Student: The target is a glycosyltransferase from Bacillota, and its sequence is: MIFVTVGTHEQSFDRLLIEIDRYAKENCLSKESIVVQKGYSNYELKHVTAQTMFSIEEMSNFYEKADLILTHGGPGSMFPAWILGKPIIAIPRQAKFNEHVDNHQLEFCDFMESKGKLVAVKDISELSNTIDVVMKKVQIKGHESKTQLFLDRFESEVESILGGQR
The starting binder is a nanobody, numbered straight along its chain: QVQLVETGGGLVQAGGSLRLSCAASGNISRIEVMGWFRQAPGKQRELVAAINSDGIAGYADSVKGRFTISRDNTKGSVYLQMNSLKPEDTAVYYCAAIDYYSIDMEFDYWGRGTQVTVSS

Co-folded model of the target and the binder:
Amino acid sequence: MIFVTVGTHEQSFDRLLIEIDRYAKENCLSKESIVVQKGYSNYELKHVTAQTMFSIEEMSNFYEKADLILTHGGPGSMFPAWILGKPIIAIPRQAKFNEHVDNHQLEFCDFMESKGKLVAVKDISELSNTIDVVMKKVQIKGHESKTQLFLDRFESEVESILGGQR
Amino acid sequence: QVQLVETGGGLVQAGGSLRLSCAASGNISRIEVMGWFRQAPGKQRELVAAINSDGIAGYADSVKGRFTISRDNTKGSVYLQMNSLKPEDTAVYYCAAIDYYSIDMEFDYWGRGTQVTVSS
């Protein structure tokens, strides 16, 4: 199962939603194979399960069940995938597409990809191939400890800050 | 722009419970992730638990099953219920938060800390 979230931003993210719907149709996926939290986007998805928002319990269940997380590249949406050790494809919102007022998500995704924490997709035409490549790696590669990955990430950064204070 | 203030620390016997609270003020709409760190004397600061605005939480292995983090998005508050406390839980506990504009998932805002002491 693939879980897709676009966050709660009021601007539409139809570029992503259209491509996900097309991917599900072309691969003959069941409607339950991809679940989408679409936020305030206006595009009507036809080949996936989609809602504007899910409850906290539903969101937690979808993150837990997912084999792959697709997200807009925000810290809040990526955090659950990190603590659960889920693979992440991030599609940053871009100002040139009227998806956000600035390009800070591009900076976020570039930095996180440089650290090996996600795969960034900036050109939506690459999304379908990227999904297929990542899903193959998930099936071959084992799982790592979700809690240890989370702890290692934050402990390193906190140690630097504390040293500066003393 | 965001200030964090911890309360609820104190002295407790082993096996006891405490509830920590953290209140955020200022530009709280920018807060994406909130969490609790702790630092024992002579030790590195370590992450205890963190929670996003959707209520999804992560815990350090050493506290899993004993501690529960929760969040009130309307107030910008985060809480840590600590049960079955052990002497090794003795530390200064810090509230921390990640900004919406973070590029590196680092905690941008920090409280001053509250002391938790667990006696044997």
Everything said here about structures and effects is computed by a prediction model, not measured, and real binding may differ.

Student: The first mutant is G58H, in CDR2. If G58H goes into the binder, is the complex with the target more or less stable?

Tutor: Much more stable, by prediction, so G58H becomes the incumbent. Gly58 has no side chain and only grazes target Phe79 and Ile83. His58 packs against Ile83, and the binder shifts on the target. Binder Ile98 gains a contact with target Phe79, while Leu47 and Asp61 lose theirs with target Phe150, Phe154 and Thr147. A likely reason is that a real side chain now fills space beside Ile83, though the shift may contribute too.

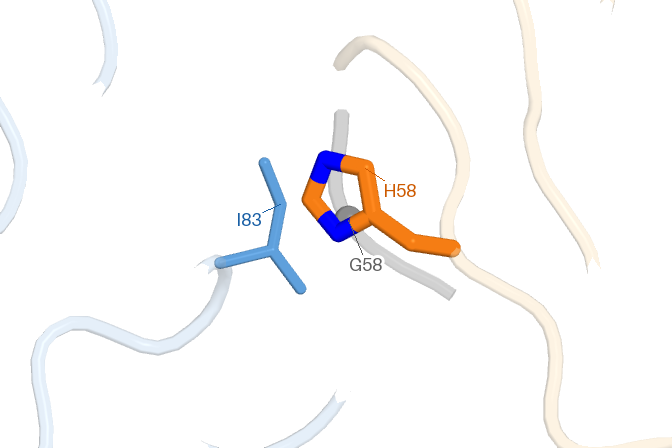
G58H in close-up, with the old side chain gray, the new one orange and target Ile83 blue. Each close-up shows one of several predicted models, with close polar atoms joined by dashes; the discussion ignores those that don't recur across predictions.

Student: Next is V33I, in CDR1, where Val33 packs on target Phe79. What is the verdict: tighter, looser or the same binding?

Tutor: Much looser, the model predicts, so the incumbent stays. Ile33 still touches Phe79 and adds contacts with target Pro75 and Gly76, yet binder Ile98 loses its own contact with Phe79. The substitution adds just one carbon, so the inference is that this spot is tightly filled and extra bulk disturbs its neighbors. More contacts at one residue don't guarantee a better interface.

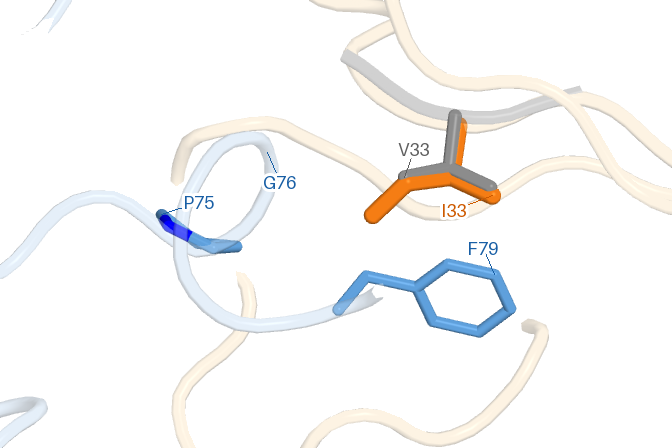
V33I in close-up, with target Pro75, Gly76 and Phe79.

Student: Now a double mutant: N52I in CDR2 with D104V in CDR3. Is the interaction with the target likely to be reinforced?

Tutor: No, it is predicted to be badly undermined, and the incumbent is kept. In the incumbent, the Asn52 side chain hydrogen-bonds to the backbone of target Gly76, and Asp104 packs on target Phe111. With both substitutions, the model no longer places the binder with confidence, so there are no new contacts to trust. Isoleucine can't make the hydrogen bond that asparagine makes, which is a plausible cause. Still, the two changes come together, and this mutant can't divide the blame.

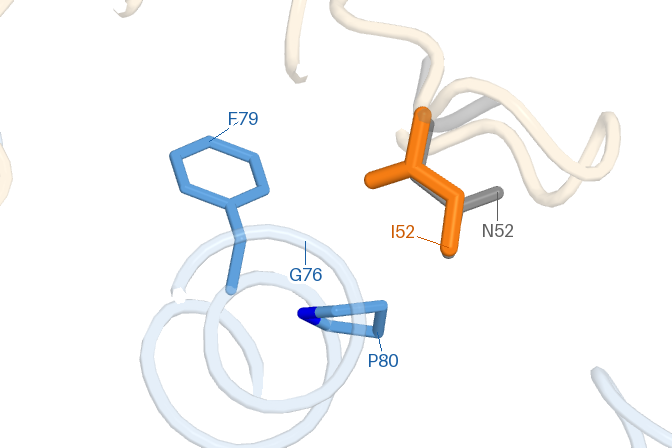
N52I in close-up, with target Gly76, Phe79 and Pro80.

Student: Take position 104 alone, then: D104N, in CDR3. Is it affinity-enhancing, affinity-reducing or affinity-neutral?

Tutor: Affinity-neutral, as predicted, so the incumbent doesn't change. Asp104 packs on target Phe111, and Asn104 does the same. The two side chains are nearly the same size, and the substitution removes a negative charge. The inference is that this charge matters little here.

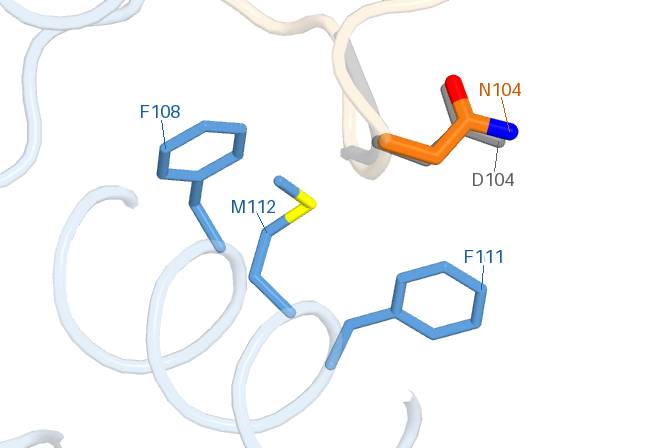
D104N in close-up, with target Phe108, Phe111 and Met112.

Student: Another CDR3 pair: Y100F with I103L. Does the complex become more or less stable?

Tutor: Far less stable, according to the prediction, and the incumbent stands. Tyr100 packs on target Pro75 and His100 and hydrogen-bonds to His100 and Gln105. Phe100 has no hydroxyl, makes none of those hydrogen bonds and packs on target His104 instead. At 103, leucine keeps isoleucine's contact with target Phe111. The binder also shifts. The lost hydrogen bonds are the natural suspect, but the pair alone doesn't prove it.

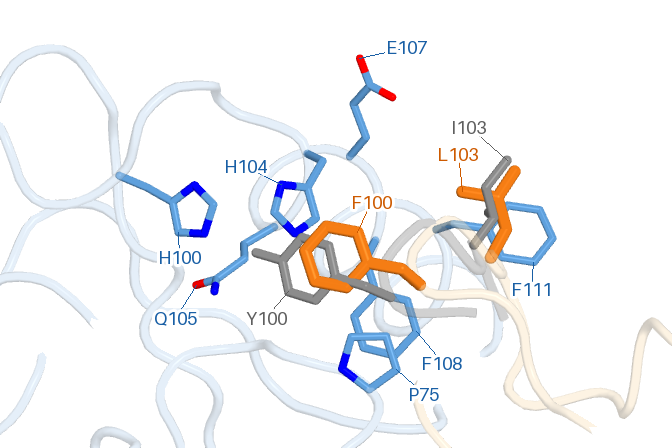
Y100F and I103L in close-up, with target Pro75, His100, His104, Gln105, Glu107, Phe108 and Phe111.

Student: What about M105W, also in CDR3? Met105 sits among target Pro75, Met78, Phe79, Trp82, Phe108 and Met112. Tighter, looser or the same?

Tutor: Much looser, in the model's estimate, so Met105 stays in the incumbent. With Trp105, the binder has no reliably predicted placement, and the old contacts can't be compared with new ones. Methionine is slim and flexible, while tryptophan is broad and rigid. It probably doesn't fit in a greasy pocket already lined by so many side chains.

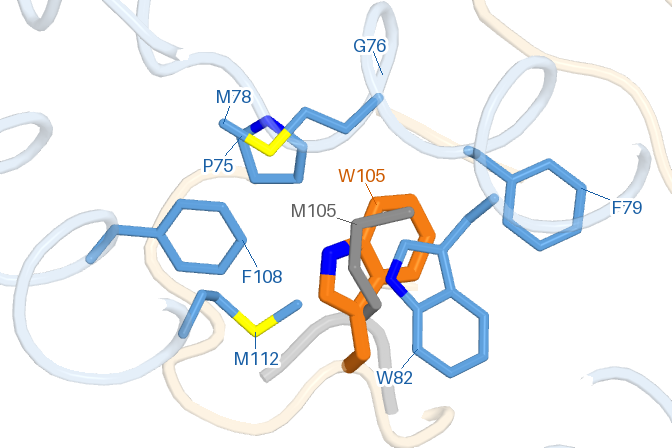
M105W in close-up, with target Pro75, Gly76, Met78, Phe79, Trp82, Phe108 and Met112.

Student: Now Y100F by itself, with Ile103 left alone. Is the interaction likely to be reinforced?

Tutor: No, it is likely to be strongly undermined, the prediction says, and the incumbent remains. Phe100 packs on target His100 and His104, but the hydrogen bonds to His100 and Gln105 are gone. Binder Ile56 also loses its contact with target Tyr63. Here the substitution stands alone, so the harm belongs to it. The ring is kept and only the hydroxyl goes, which suggests that polarity matters at this position.

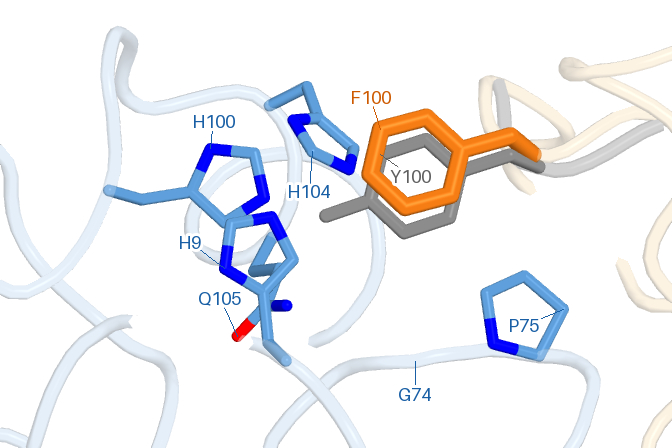
Y100F in close-up, with target His9, Gly74, Pro75, His100, His104 and Gln105.

Student: And I103K, in CDR3? Ile103 packs on target Phe111. How would you categorise it?

Tutor: Affinity-enhancing, by prediction, and plainly so. I103K joins G58H in the incumbent. The listed contact is the same before and after: Lys103 packs on Phe111 just as Ile103 does. The contacts therefore don't explain the gain. They show only that a long, charged side chain is tolerated against this aromatic ring.

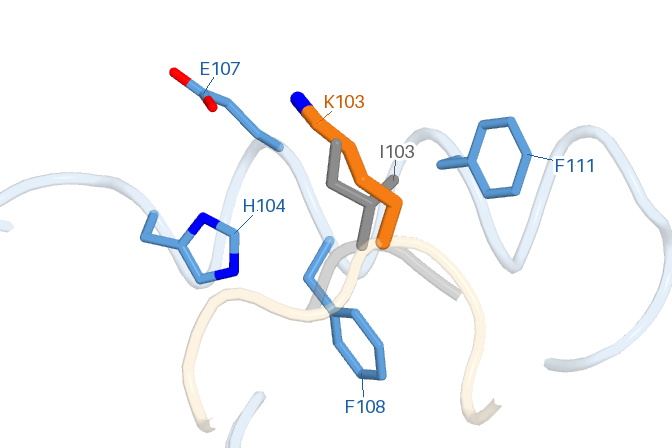
I103K in close-up, with target His104, Glu107, Phe108 and Phe111.

Student: Next, A50V in CDR2. Ala50 packs on target Phe79. Does the larger side chain make the complex more or less stable?

Tutor: Much less stable, the model expects, so the incumbent keeps Ala50. Val50 still packs on Phe79, and no contact is listed as lost. The contacts alone don't account for the drop. A fair inference is crowding: valine is bulkier than alanine, and Phe79 already has several binder residues around it.

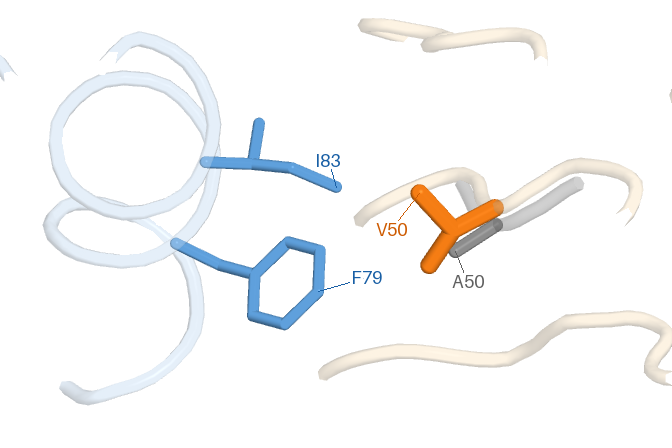
A50V in close-up, with target Phe79 and Ile83.

Student: Then a CDR3 pair, I98P with F107L. Both Ile98 and Phe107 pack on target Phe79. Tighter, looser or the same binding?

Tutor: Far looser, as computed, and the incumbent is unchanged. The binder settles in a different pose, where Pro98 packs on target Ile161 and Leu107 has no lasting contact with the target. Both contacts with Phe79 are lost. Proline restricts the backbone and leucine lacks phenylalanine's ring, so either could be responsible. The pair doesn't tell us which.

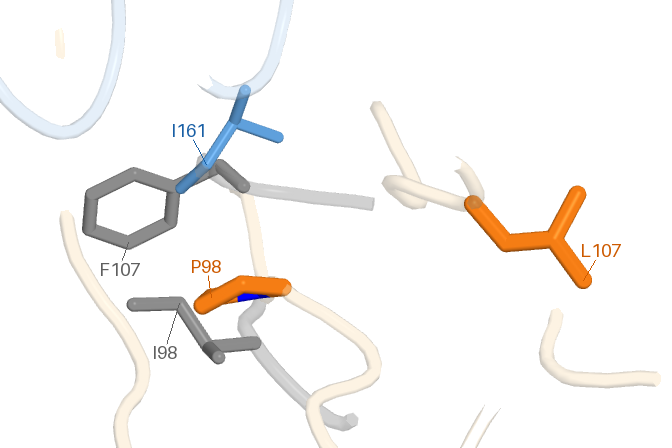
I98P and F107L, with the old binder laid onto the new pose and target Ile161 shown.

Student: Now H58M in CDR2 together with D104W in CDR3. Is the interaction likely to be reinforced?

Tutor: No, the prediction has it undermined, so the incumbent stays. Met58 packs on target Pro80, Ile83 and Leu84, where His58 touches only Ile83. Trp104 keeps the contact with target Phe111 and adds Lys115. Both positions gain contacts, yet the binder shifts and the result is worse. The contacts don't say why, and the two substitutions can't be separated.

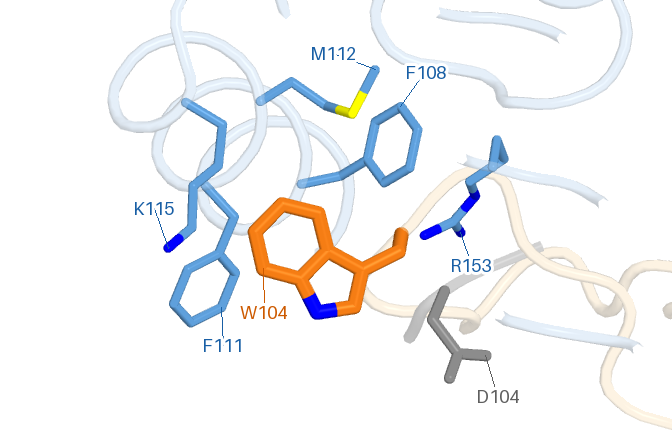
D104W in close-up, with target Phe108, Phe111, Met112, Lys115 and Arg153.

Student: Back to position 105 with M105Y, a smaller aromatic than tryptophan. Affinity-enhancing, affinity-reducing or affinity-neutral?

Tutor: Strongly affinity-reducing, the model predicts, and Met105 remains in the incumbent. As with tryptophan, the predicted placement is too uncertain to read contacts from. Two rigid aromatic side chains now fail at this position, which supports the inference that the pocket suits a slim, flexible one.

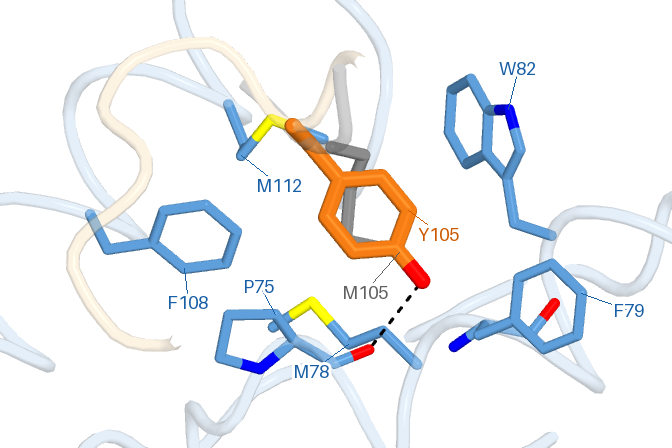
M105Y in close-up, with target Pro75, Met78, Phe79, Trp82, Phe108 and Met112.

Student: The next mutant pairs A57P in CDR2 with Y100E in CDR3. Is the complex more or less stable?

Tutor: More stable, by prediction, so both substitutions enter the incumbent. Ala57 has no steady contact with the target, and Pro57 only brushes target Ile56 and Ser60. The bigger change is at 100. Tyr100 hydrogen-bonds to target His100 and Gln105, and its backbone bonds to His104. Glu100 gives up Gln105 but hydrogen-bonds to both histidines and packs on His104. Binder Tyr101 also gains a contact with target Asp102. An acidic side chain plausibly suits a pair of histidines, although the gain can't be credited to either substitution alone.

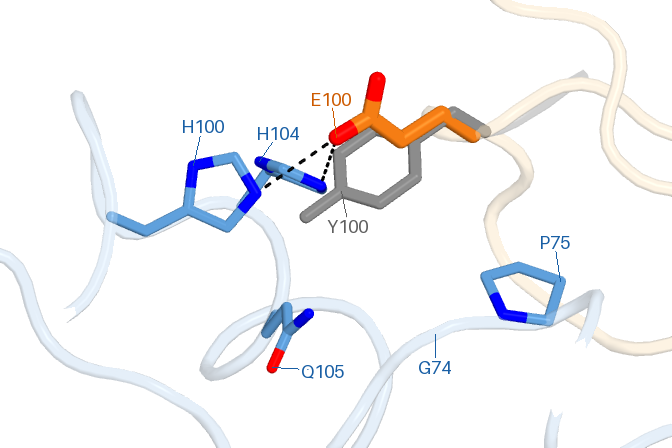
Y100E in close-up, with target Gly74, Pro75, His100, His104 and Gln105.

Student: In CDR1, E32L. Glu32 packs on target Pro75 and Gly76, and its side chain hydrogen-bonds to the backbone of Gly76. Tighter, looser or the same?

Tutor: Looser, the model says, and the incumbent keeps Glu32. Leu32 still packs on Pro75 and Gly76, but it can't form the hydrogen bond. Since the packing survives, the lost hydrogen bond is the likeliest reason.

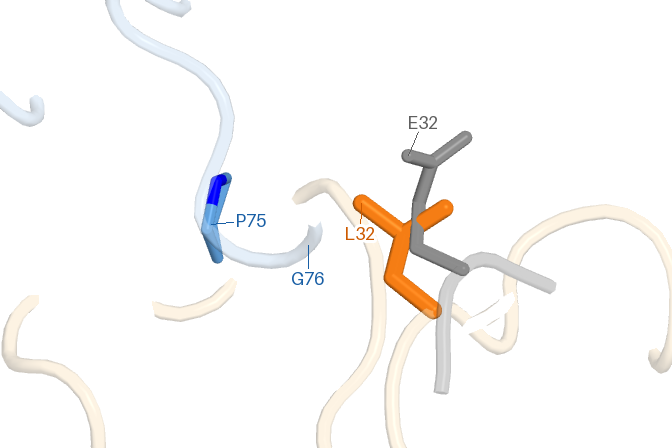
E32L in close-up, with target Pro75 and Gly76.

Student: Position 104 again, now D104E, which keeps the charge and lengthens the side chain. Is the interaction likely to be reinforced?

Tutor: No, it is likely left as it is, by prediction, so the incumbent doesn't change. Glu104 packs on target Phe111 as Asp104 does. Binder Met105 loses its contact with target Phe108, with no clear cost overall. Small polar changes seem to matter little at 104.

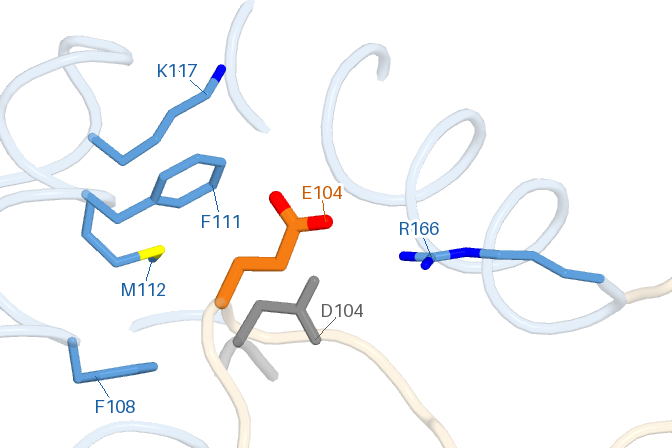
D104E in close-up, with target Phe108, Phe111, Met112, Lys117 and Arg166.

Student: And V33L, back in CDR1? How would you categorise this one?

Tutor: Affinity-reducing, in the prediction, so Val33 stays. Leu33 still packs on target Phe79, and binder His58 gains a contact there. In exchange, Glu32 no longer packs on target Gly76, Ile98 loses Phe79, and Glu100 loses its hydrogen bond to target His100. Like isoleucine, leucine is larger than valine, so crowding is again the likely reason.

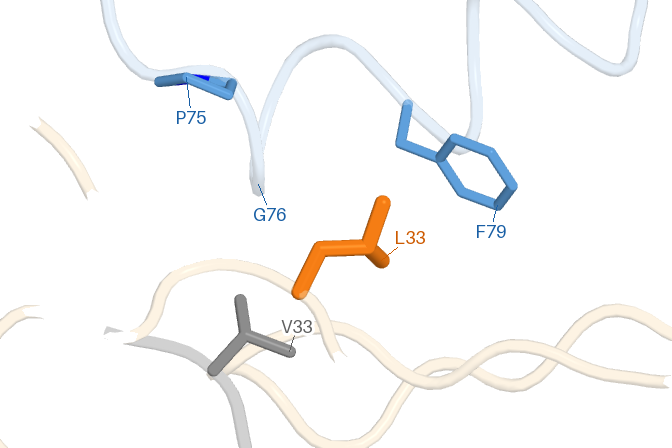
V33L in close-up, with target Pro75, Gly76 and Phe79.

Student: Which design is the best overall, then?

Tutor: The last incumbent, which carries G58H, I103K, A57P and Y100E and is predicted to bind far better than the start: QVQLVETGGGLVQAGGSLRLSCAASGNISRIEVMGWFRQAPGKQRELVAAINSDGIPHYADSVKGRFTISRDNTKGSVYLQMNSLKPEDTAVYYCAAIDEYSKDMEFDYWGRGTQVTVSS

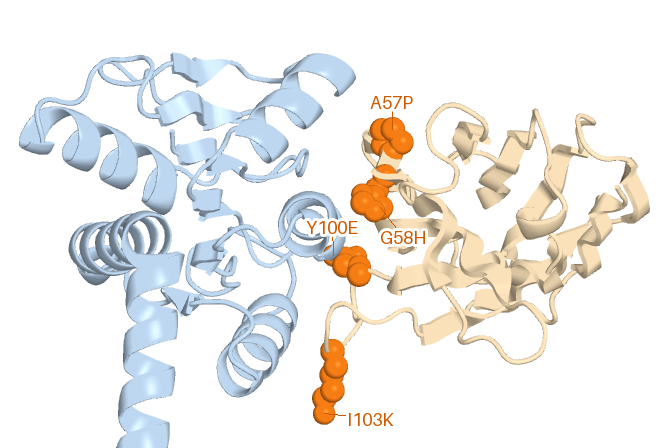
The whole final complex, with the target pale blue, the binder pale orange and the side chains that differ from the start as orange spheres.

Student: What does this target want from a binder?

Tutor: The predictions favor a greasy center with polar contacts around it. Target Phe79 is the hub. Small side chains suit it at 50 and 33, where alanine and valine outdo every larger residue tried. Met105 fills the pocket beside it, and the predictions advise against tryptophan or tyrosine there. Ile98 and Phe107 also pack on Phe79 and are best kept, though they were only changed together.

Near target Gly76, the predictions favor side chains that hydrogen-bond to its backbone: Glu32, and probably Asn52, which was only changed alongside 104. Facing target His100 and His104, position 100 needs a polar side chain. Phenylalanine fails there, and glutamate looks good, with the doubt that it arrived with A57P. Histidine at 58 suits target Ile83, and lysine at 103 is favored for reasons the contacts don't show. Position 104 tolerates aspartate, asparagine or glutamate alike. Above all, avoid adding bulk around Phe79 or trading away a hydrogen bond for grease.